# Tuning a minibinder against a Daphnia reelin domain

How does a small helical protein grip a surface built largely from loops? This site on a reelin domain-containing protein from Daphnia mixes nonpolar side chains with charges and exposed backbone. A binder has to cover the greasy parts without stripping water from polar groups and leaving them unpaired.

The target, possibly one domain of the full protein: MYCKNLYTCAVLGALLLVLAPIHRVNGEEEGAPPEACATMTPGHPFDPQLLSSAPFKTEIPAGNSVPMGDTVRIELRAQNSLIPFKGFLVMAFDVNDDTKPIGTFKLPSDGKVIDCLQGVGNAATHQWKDDKKLVTIDWIPPTSEYTGTAIFRTTYVHNISTFWVKTESNTVSFVKESPVTTPQTPTTPSSASQSSSSMWAGLIAFSMLTLLMR

The starting 92-residue binder: DEEEQYKVRKAFLEEFFKKNKIDLEAEDLLDELESEEEYKKLKTFEDKQKFFFKFLVEKFPDKDKDDAWKLYKKALKKLGLGEKYLSRWLWP

Modelled complex:
Amino acid sequence: MYCKNLYTCAVLGALLLVLAPIHRVNGEEEGAPPEACATMTPGHPFDPQLLSSAPFKTEIPAGNSVPMGDTVRIELRAQNSLIPFKGFLVMAFDVNDDTKPIGTFKLPSDGKVIDCLQGVGNAATHQWKDDKKLVTIDWIPPTSEYTGTAIFRTTYVHNISTFWVKTESNTVSFVKESPVTTPQTPTTPSSASQSSSSMWAGLIAFSMLTLLMR
Amino acid sequence: DEEEQYKVRKAFLEEFFKKNKIDLEAEDLLDELESEEEYKKLKTFEDKQKFFFKFLVEKFPDKDKDDAWKLYKKALKKLGLGEKYLSRWLWP
């Protein structure tokens, strides 16, 4: 018994109408279809460009190493402001076992998350055909204990005849932090020995003295 | 539907020949395409369209590929078939 009374039928019916169009738009009208996940190649009737010519880069602002468990931000960036991309598909791989995408993406600044190769939330793609110069995406490693080395592969589309398949980011290694023995910046080595509470006490006394004189 | 797909290619070629001032009949080029043994073996619309555009680029190497694609989309829109033949395998 789905509908209990007139009001619940109307509310549930309206809810279904709203959800149904949203789901169809996400999966079938824009963005890479899940069928493209294995090849990361659009079904365009033209050949891809040479990867060395790609005017787009997938960058990792944190660099080549992050602490175990960290979320990694990536940036999909046009290197020339006159040459935007309209479409993209990005997945992450372990460099030592790159047969399956790993980890999960949070919602991109411009785009959507899709499920690839029987995984969940493990790829990010465009949602609309608008010109893009920068898309930022947060990526979560496959487990909080992941200590491998990841690489991001991104297909970029400028237009129907001009696209680059599986451009690669730099690698990022997930390292297990040593307790306290690695001097990280910014160390304030003088802060612990700078327990100059007595100096601050003197300043307080000075302030109180001036008030009393007035 | 092969008949519908043929109409799409024909309408596109008519726009393409008109825009580029090519004095050919669309049917003649399509007859040449359909005589290709490799084309005859293709089963899916997507494979046929990839072959068709490759064939077109080889015949008219001096014509802009993105311009040709825009004309193809225009032809689909005129026929009311854009949703059917554009959406599944194409990224923007």

All structures and outcomes here are computed rather than measured, so real binding may differ. Each variant is built on the current lead, initially the starting design, and compared with it.

## Q49V and D66T

Q: Would ordering Q49V with D66T give me a better binder?

A: No, it is predicted to be worse. Binder Q49, on helix 4, only grazes target P45, while binder D66, on helix 5, hydrogen-bonds to target N159 and S161. The variant has no reliable placement. Losing the carboxylate is a plausible cause, though neither substitution is tested alone.

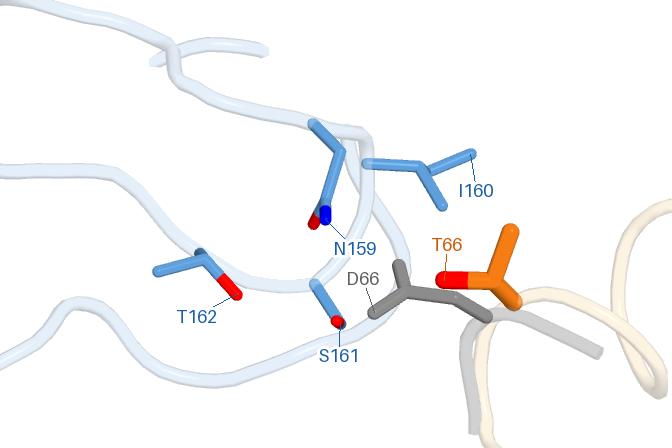
D66T beside target N159, I160 and S161, with the old side chain gray, the new one orange and target residues blue. These views use one predicted model apiece and draw its polar contacts as dashes; the description keeps to bonds found in a majority of the models.

## F53I

Q: Does F53I reduce how well the binder holds on?

A: Yes, the predicted hold is greatly reduced. Binder F53, on helix 4, rests against target P45 and F46, and with isoleucine no clear binding arrangement emerges. Both side chains are hydrophobic, so the reach and flat face of the ring probably matter.

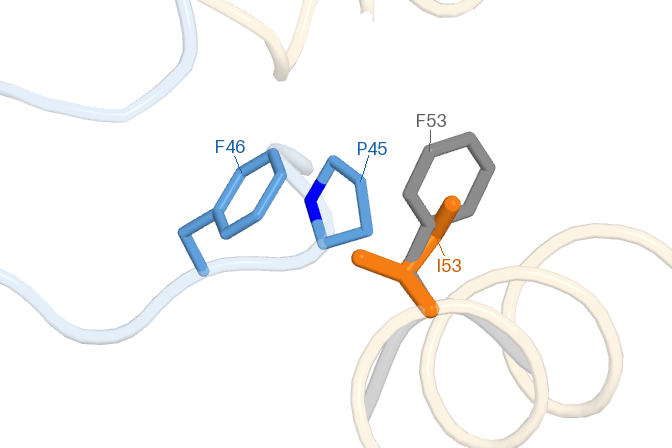
F53I overlaid on the lead's pose, with target P45 and F46.

## S87T

Q: Would S87T disrupt binding?

A: Yes, modelled binding is severely disrupted. S87, in the binder's C-terminal loop, only brushes target E28, yet threonine leaves the binder's position uncertain. That faint contact does not explain the loss, although a branched side chain might restrict the loop's shape.

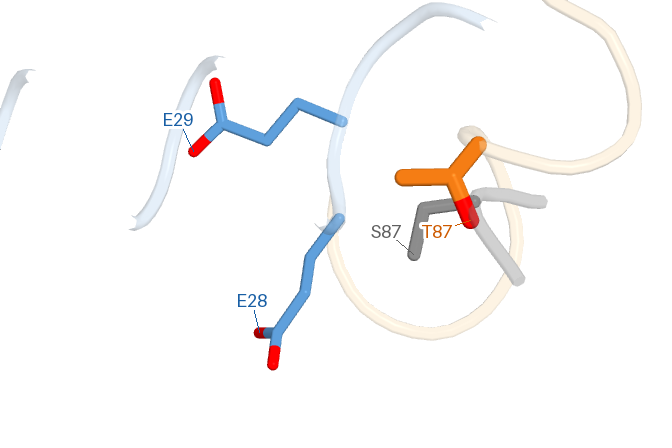
S87T overlaid on the lead's pose, near target E28 and E29.

## S87Y and P92Q

Q: Would S87Y with P92Q give me a better binder?

A: No, it is expected to be far worse. The binder's terminal P92 lies against target K86, H126 and K129, while its S87 skims target E28. The variant finds no convincing fit. A bulky tyrosine or the loss of proline's rigid ring could each unsettle the tail.

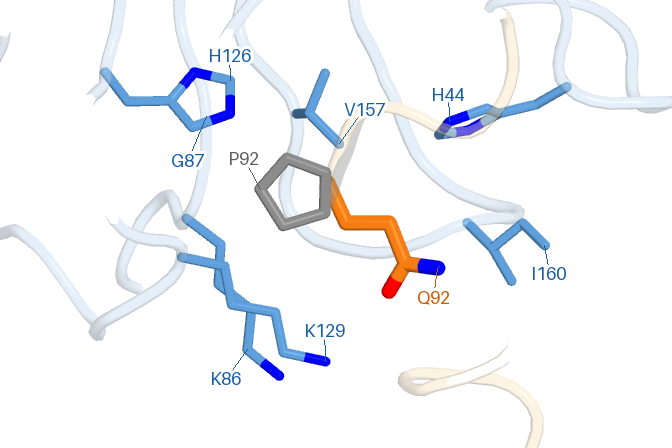
P92Q among target residues including K86, H126 and K129.

## K65L and L90R

Q: Do K65L and L90R loosen the binder's hold?

A: Yes, the computed hold is much weaker. In the lead, K65 on helix 5 meets target F46 and S161, and L90 in the tail leans on target H44. No trustworthy complex emerges afterward. One substitution removes a charge and the other adds one, and their effects cannot be separated.

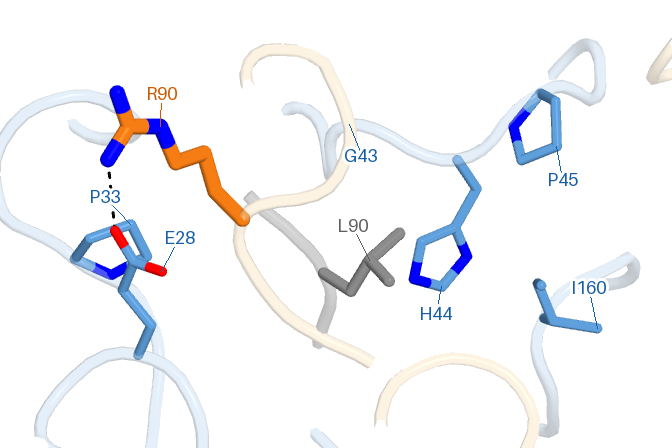
L90R near target G43, H44 and P45.

## W69S

Q: Would W69S disrupt binding?

A: Yes, predicted binding falls sharply. Binder W69, on helix 5, spans target P45 and I160, which belong to different loops. The serine variant has no well-defined docking position, probably because a small hydroxyl side chain cannot replace that broad aromatic bridge.

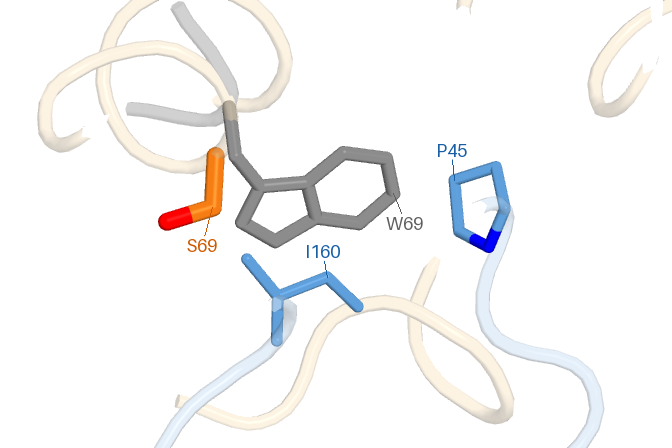
W69S overlaid on the lead's pose, with target P45 and I160.

## K50N and K65F

Q: Would ordering K50N with K65F improve on what I have?

A: No, the prediction is a worse binder. Binder position 50, on helix 4, still touches target P45, but position 65 trades target F46 and S161 for I160.

The whole binder shifts. Its V57 reaches target F46, and its D66 gains a salt bridge to target K86 while no longer resting against N159. Binder W69 loses target I160. Breaking that tryptophan bridge may outweigh the gains, though neither substitution can take the blame alone.

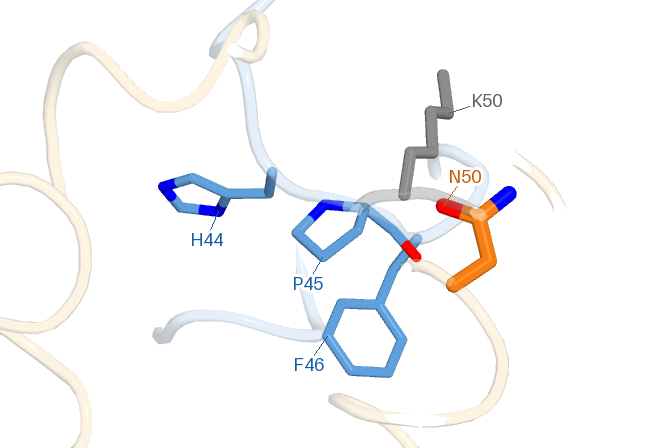
K50N beside target H44, P45 and F46.

## P92D

Q: Does P92D reduce the binder's hold?

A: No, the modelled hold is about the same. The last residue gives up packing against target K86, H126 and K129 for a backbone hydrogen bond with K129. A negative charge near two lysines may also help offset the missing ring. The lead keeps proline.

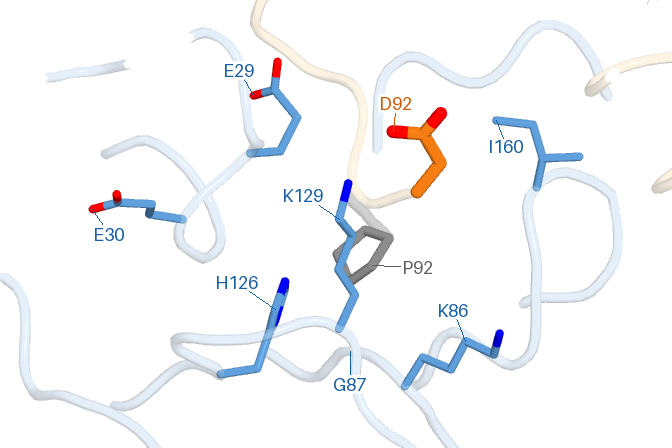
P92D with target residues including K86, H126 and K129.

## K50I

Q: Would K50I disrupt binding?

A: Yes, binding is expected to suffer badly. Binder K50 lies against target P45, whereas the isoleucine variant cannot be placed with any certainty. Lysine offers a flexible hydrocarbon stem with a water-friendly tip, which a stiff, branched side chain may imitate poorly.

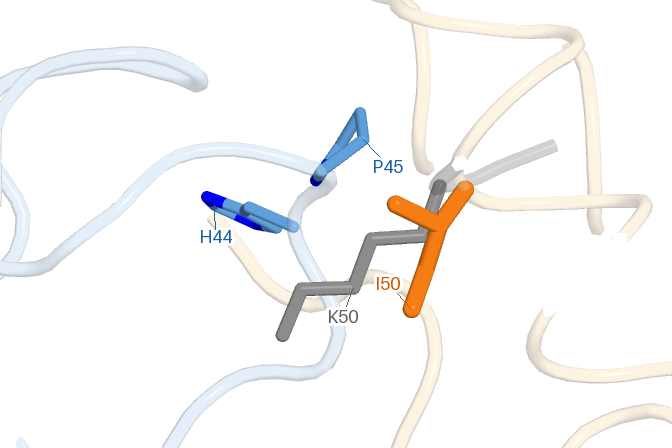
K50I next to target H44 and P45.

## K50L

Q: Would K50L give me a better binder?

A: No, it is predicted to be far worse. In place of lysine's contact with target P45, there is again no dependable interface. Leucine suits helices, so isoleucine's shape is unlikely to be the whole story. Since asparagine keeps the contact, albeit alongside K65F, this position may prefer a polar tip.

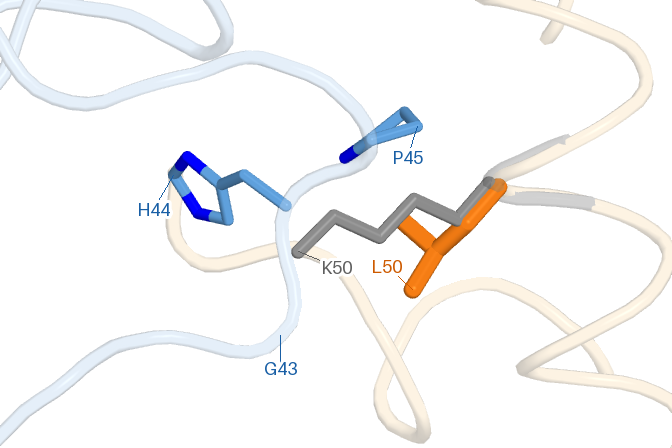
K50L overlaid on the lead's pose, with target G43, H44 and P45.

## A26D

Q: Does A26D weaken the hold on the target?

A: Yes, the computed hold drops steeply. A26, on the binder's helix 2, has no consistent target contact, yet the aspartate variant lacks a clear bound position. Contacts do not explain this. The new charge might disturb the binder's own fold.

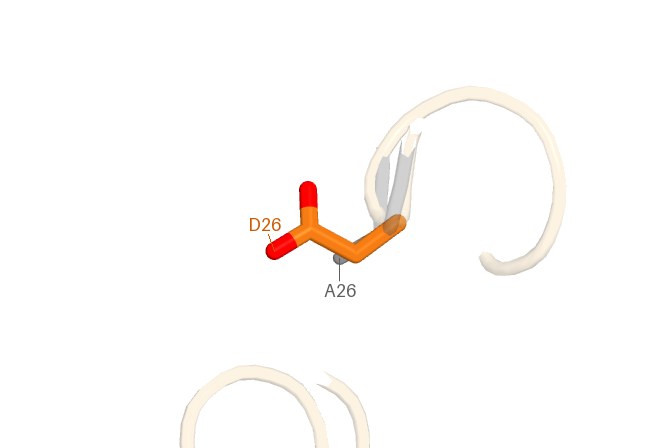
A26D overlaid on the lead's pose, with no target residue close enough to draw.

## K65P and L90S

Q: Would K65P with L90S disrupt binding?

A: No, the pair enhances predicted binding. On binder helix 5, P65 sits against target I160 and S161, where lysine meets F46 and S161. In the tail, leucine's packing against target H44 gives way to light serine contacts with E29, G43, H44 and I160.

Binder K50 and V57 now reach target F46, and binder D66 hydrogen-bonds to the backbone of target I160. The smaller side chains may let the helices seat more closely, but the credit belongs to the pair. Both substitutions carry forward into the current lead.

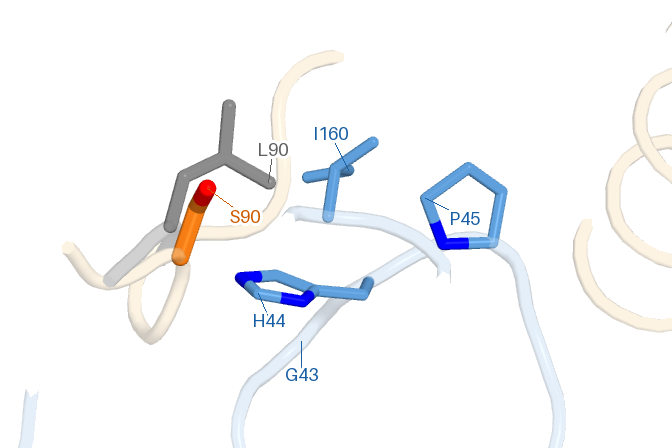
L90S near target G43, H44, P45 and I160.

## P65L and W69V

Q: Would ordering P65L with W69V give me a better binder?

A: No, a far worse one is predicted. Binder P65 and W69 both touch target I160, and also reach S161 and P45 respectively. Replacing them leaves no credible docking. As with W69S, losing the large ring is a likely factor, though P65L may contribute.

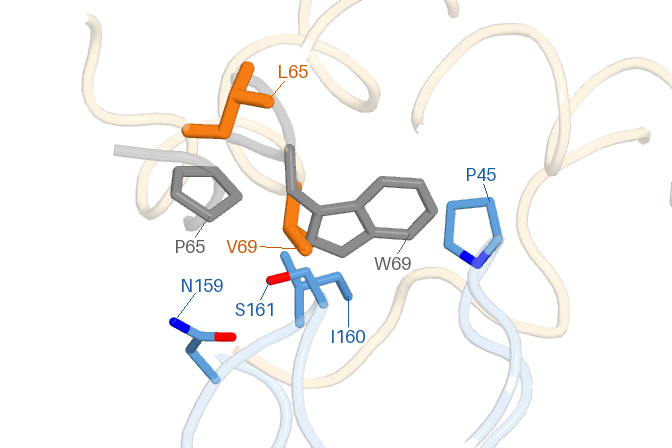
W69V and P65L overlaid on the lead's pose, with target P45, N159, I160 and S161.

## P65T and W91L

Q: Do P65T and W91L reduce the binder's hold?

A: Yes, the modelled hold is greatly reduced. In the current lead, W91 in the tail contacts target V157 and makes a backbone hydrogen bond with H44, while P65 covers target I160 and S161. The variant's placement is unresolved. Leucine may fill tryptophan's space poorly, but the loss of proline could also matter.

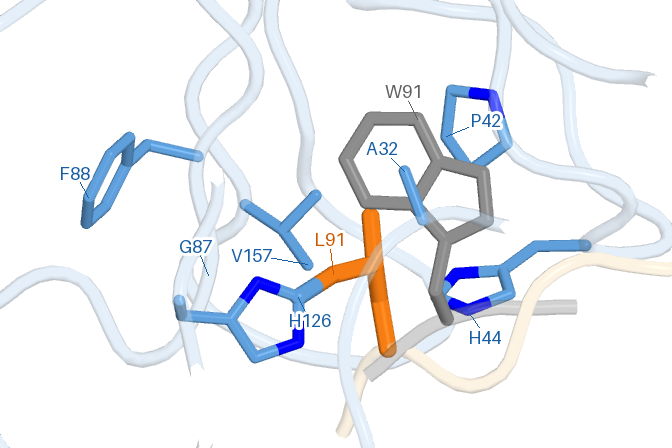
W91L among target residues including P42, H44, H126 and V157.

## W89K

Q: Would W89K disrupt binding?

A: No, it is predicted to enhance binding. W89, in the binder's tail, rests on target P33 and A36 and shares a backbone-to-backbone hydrogen bond with G43. Lysine keeps that bond and the P33 contact. Neighbouring binder R88 now hydrogen-bonds to the backbone of target P42 and lies against G43.

A slimmer side chain may let the tail settle, and its positive charge may suit this acidic stretch of the target. W89K joins the current lead.

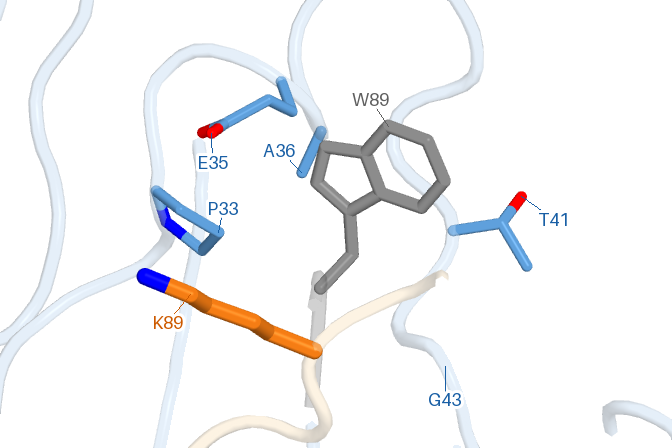
W89K beside target P33, E35, A36 and G43.

## R88K and S90D

Q: Would R88K with S90D give me a better binder than I have now?

A: No, the prediction is a roughly equivalent binder. Binder position 88 leaves target P42 and G43 for E35, and position 90 exchanges packing against target H44 for a hydrogen bond to it. Binder K89 moves from target P33 to E35 and A36, while binder P92 loses target K86 and G87 and gains E30. These trades in the tail appear to cancel, and neither substitution is kept.

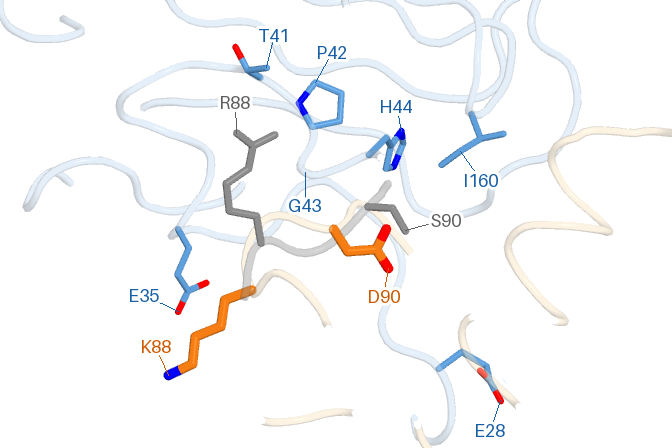
R88K and S90D near target E35, P42, G43 and H44.

## The design with K65P, W89K and L90S

The best design carries these three substitutions and is predicted to bind far better than the start, with a well-defined interface.

Its sequence: DEEEQYKVRKAFLEEFFKKNKIDLEAEDLLDELESEEEYKKLKTFEDKQKFFFKFLVEKFPDKDPDDAWKLYKKALKKLGLGEKYLSRKSWP

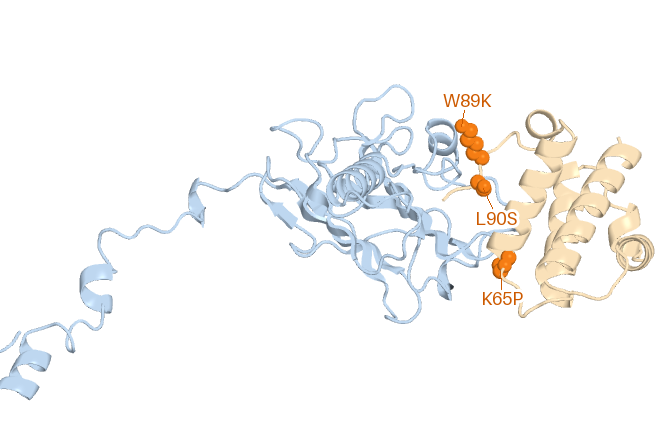
The whole final complex, with the target pale blue, the binder pale orange and the side chains changed by K65P, W89K and L90S as orange spheres.

## What this target wants

The predictions favor aromatic rings over the target's nonpolar loop residues: binder F53 against target P45 and F46, and binder W69 between target P45 and I160. Binder W91 nestles among target residues including P42, F88, H126 and V157, although its contribution is never isolated.

Around those rings, they favor polar side chains. In the final model, binder K50 lies along target P45 and F46 and forms a salt bridge with D47. Binder D66 pairs with target K86 and hydrogen-bonds to the backbone of I160. Compact proline and serine do well together at binder positions 65 and 90. Lysine beats tryptophan at 89, where the backbone bonds to target G43, and position 92 accepts proline or aspartate.

The predictions disfavor shrinking the binder's aromatic anchors, putting isoleucine or leucine at 50, enlarging S87, or introducing aspartate at 26, even though those last two positions make little or no contact with the target.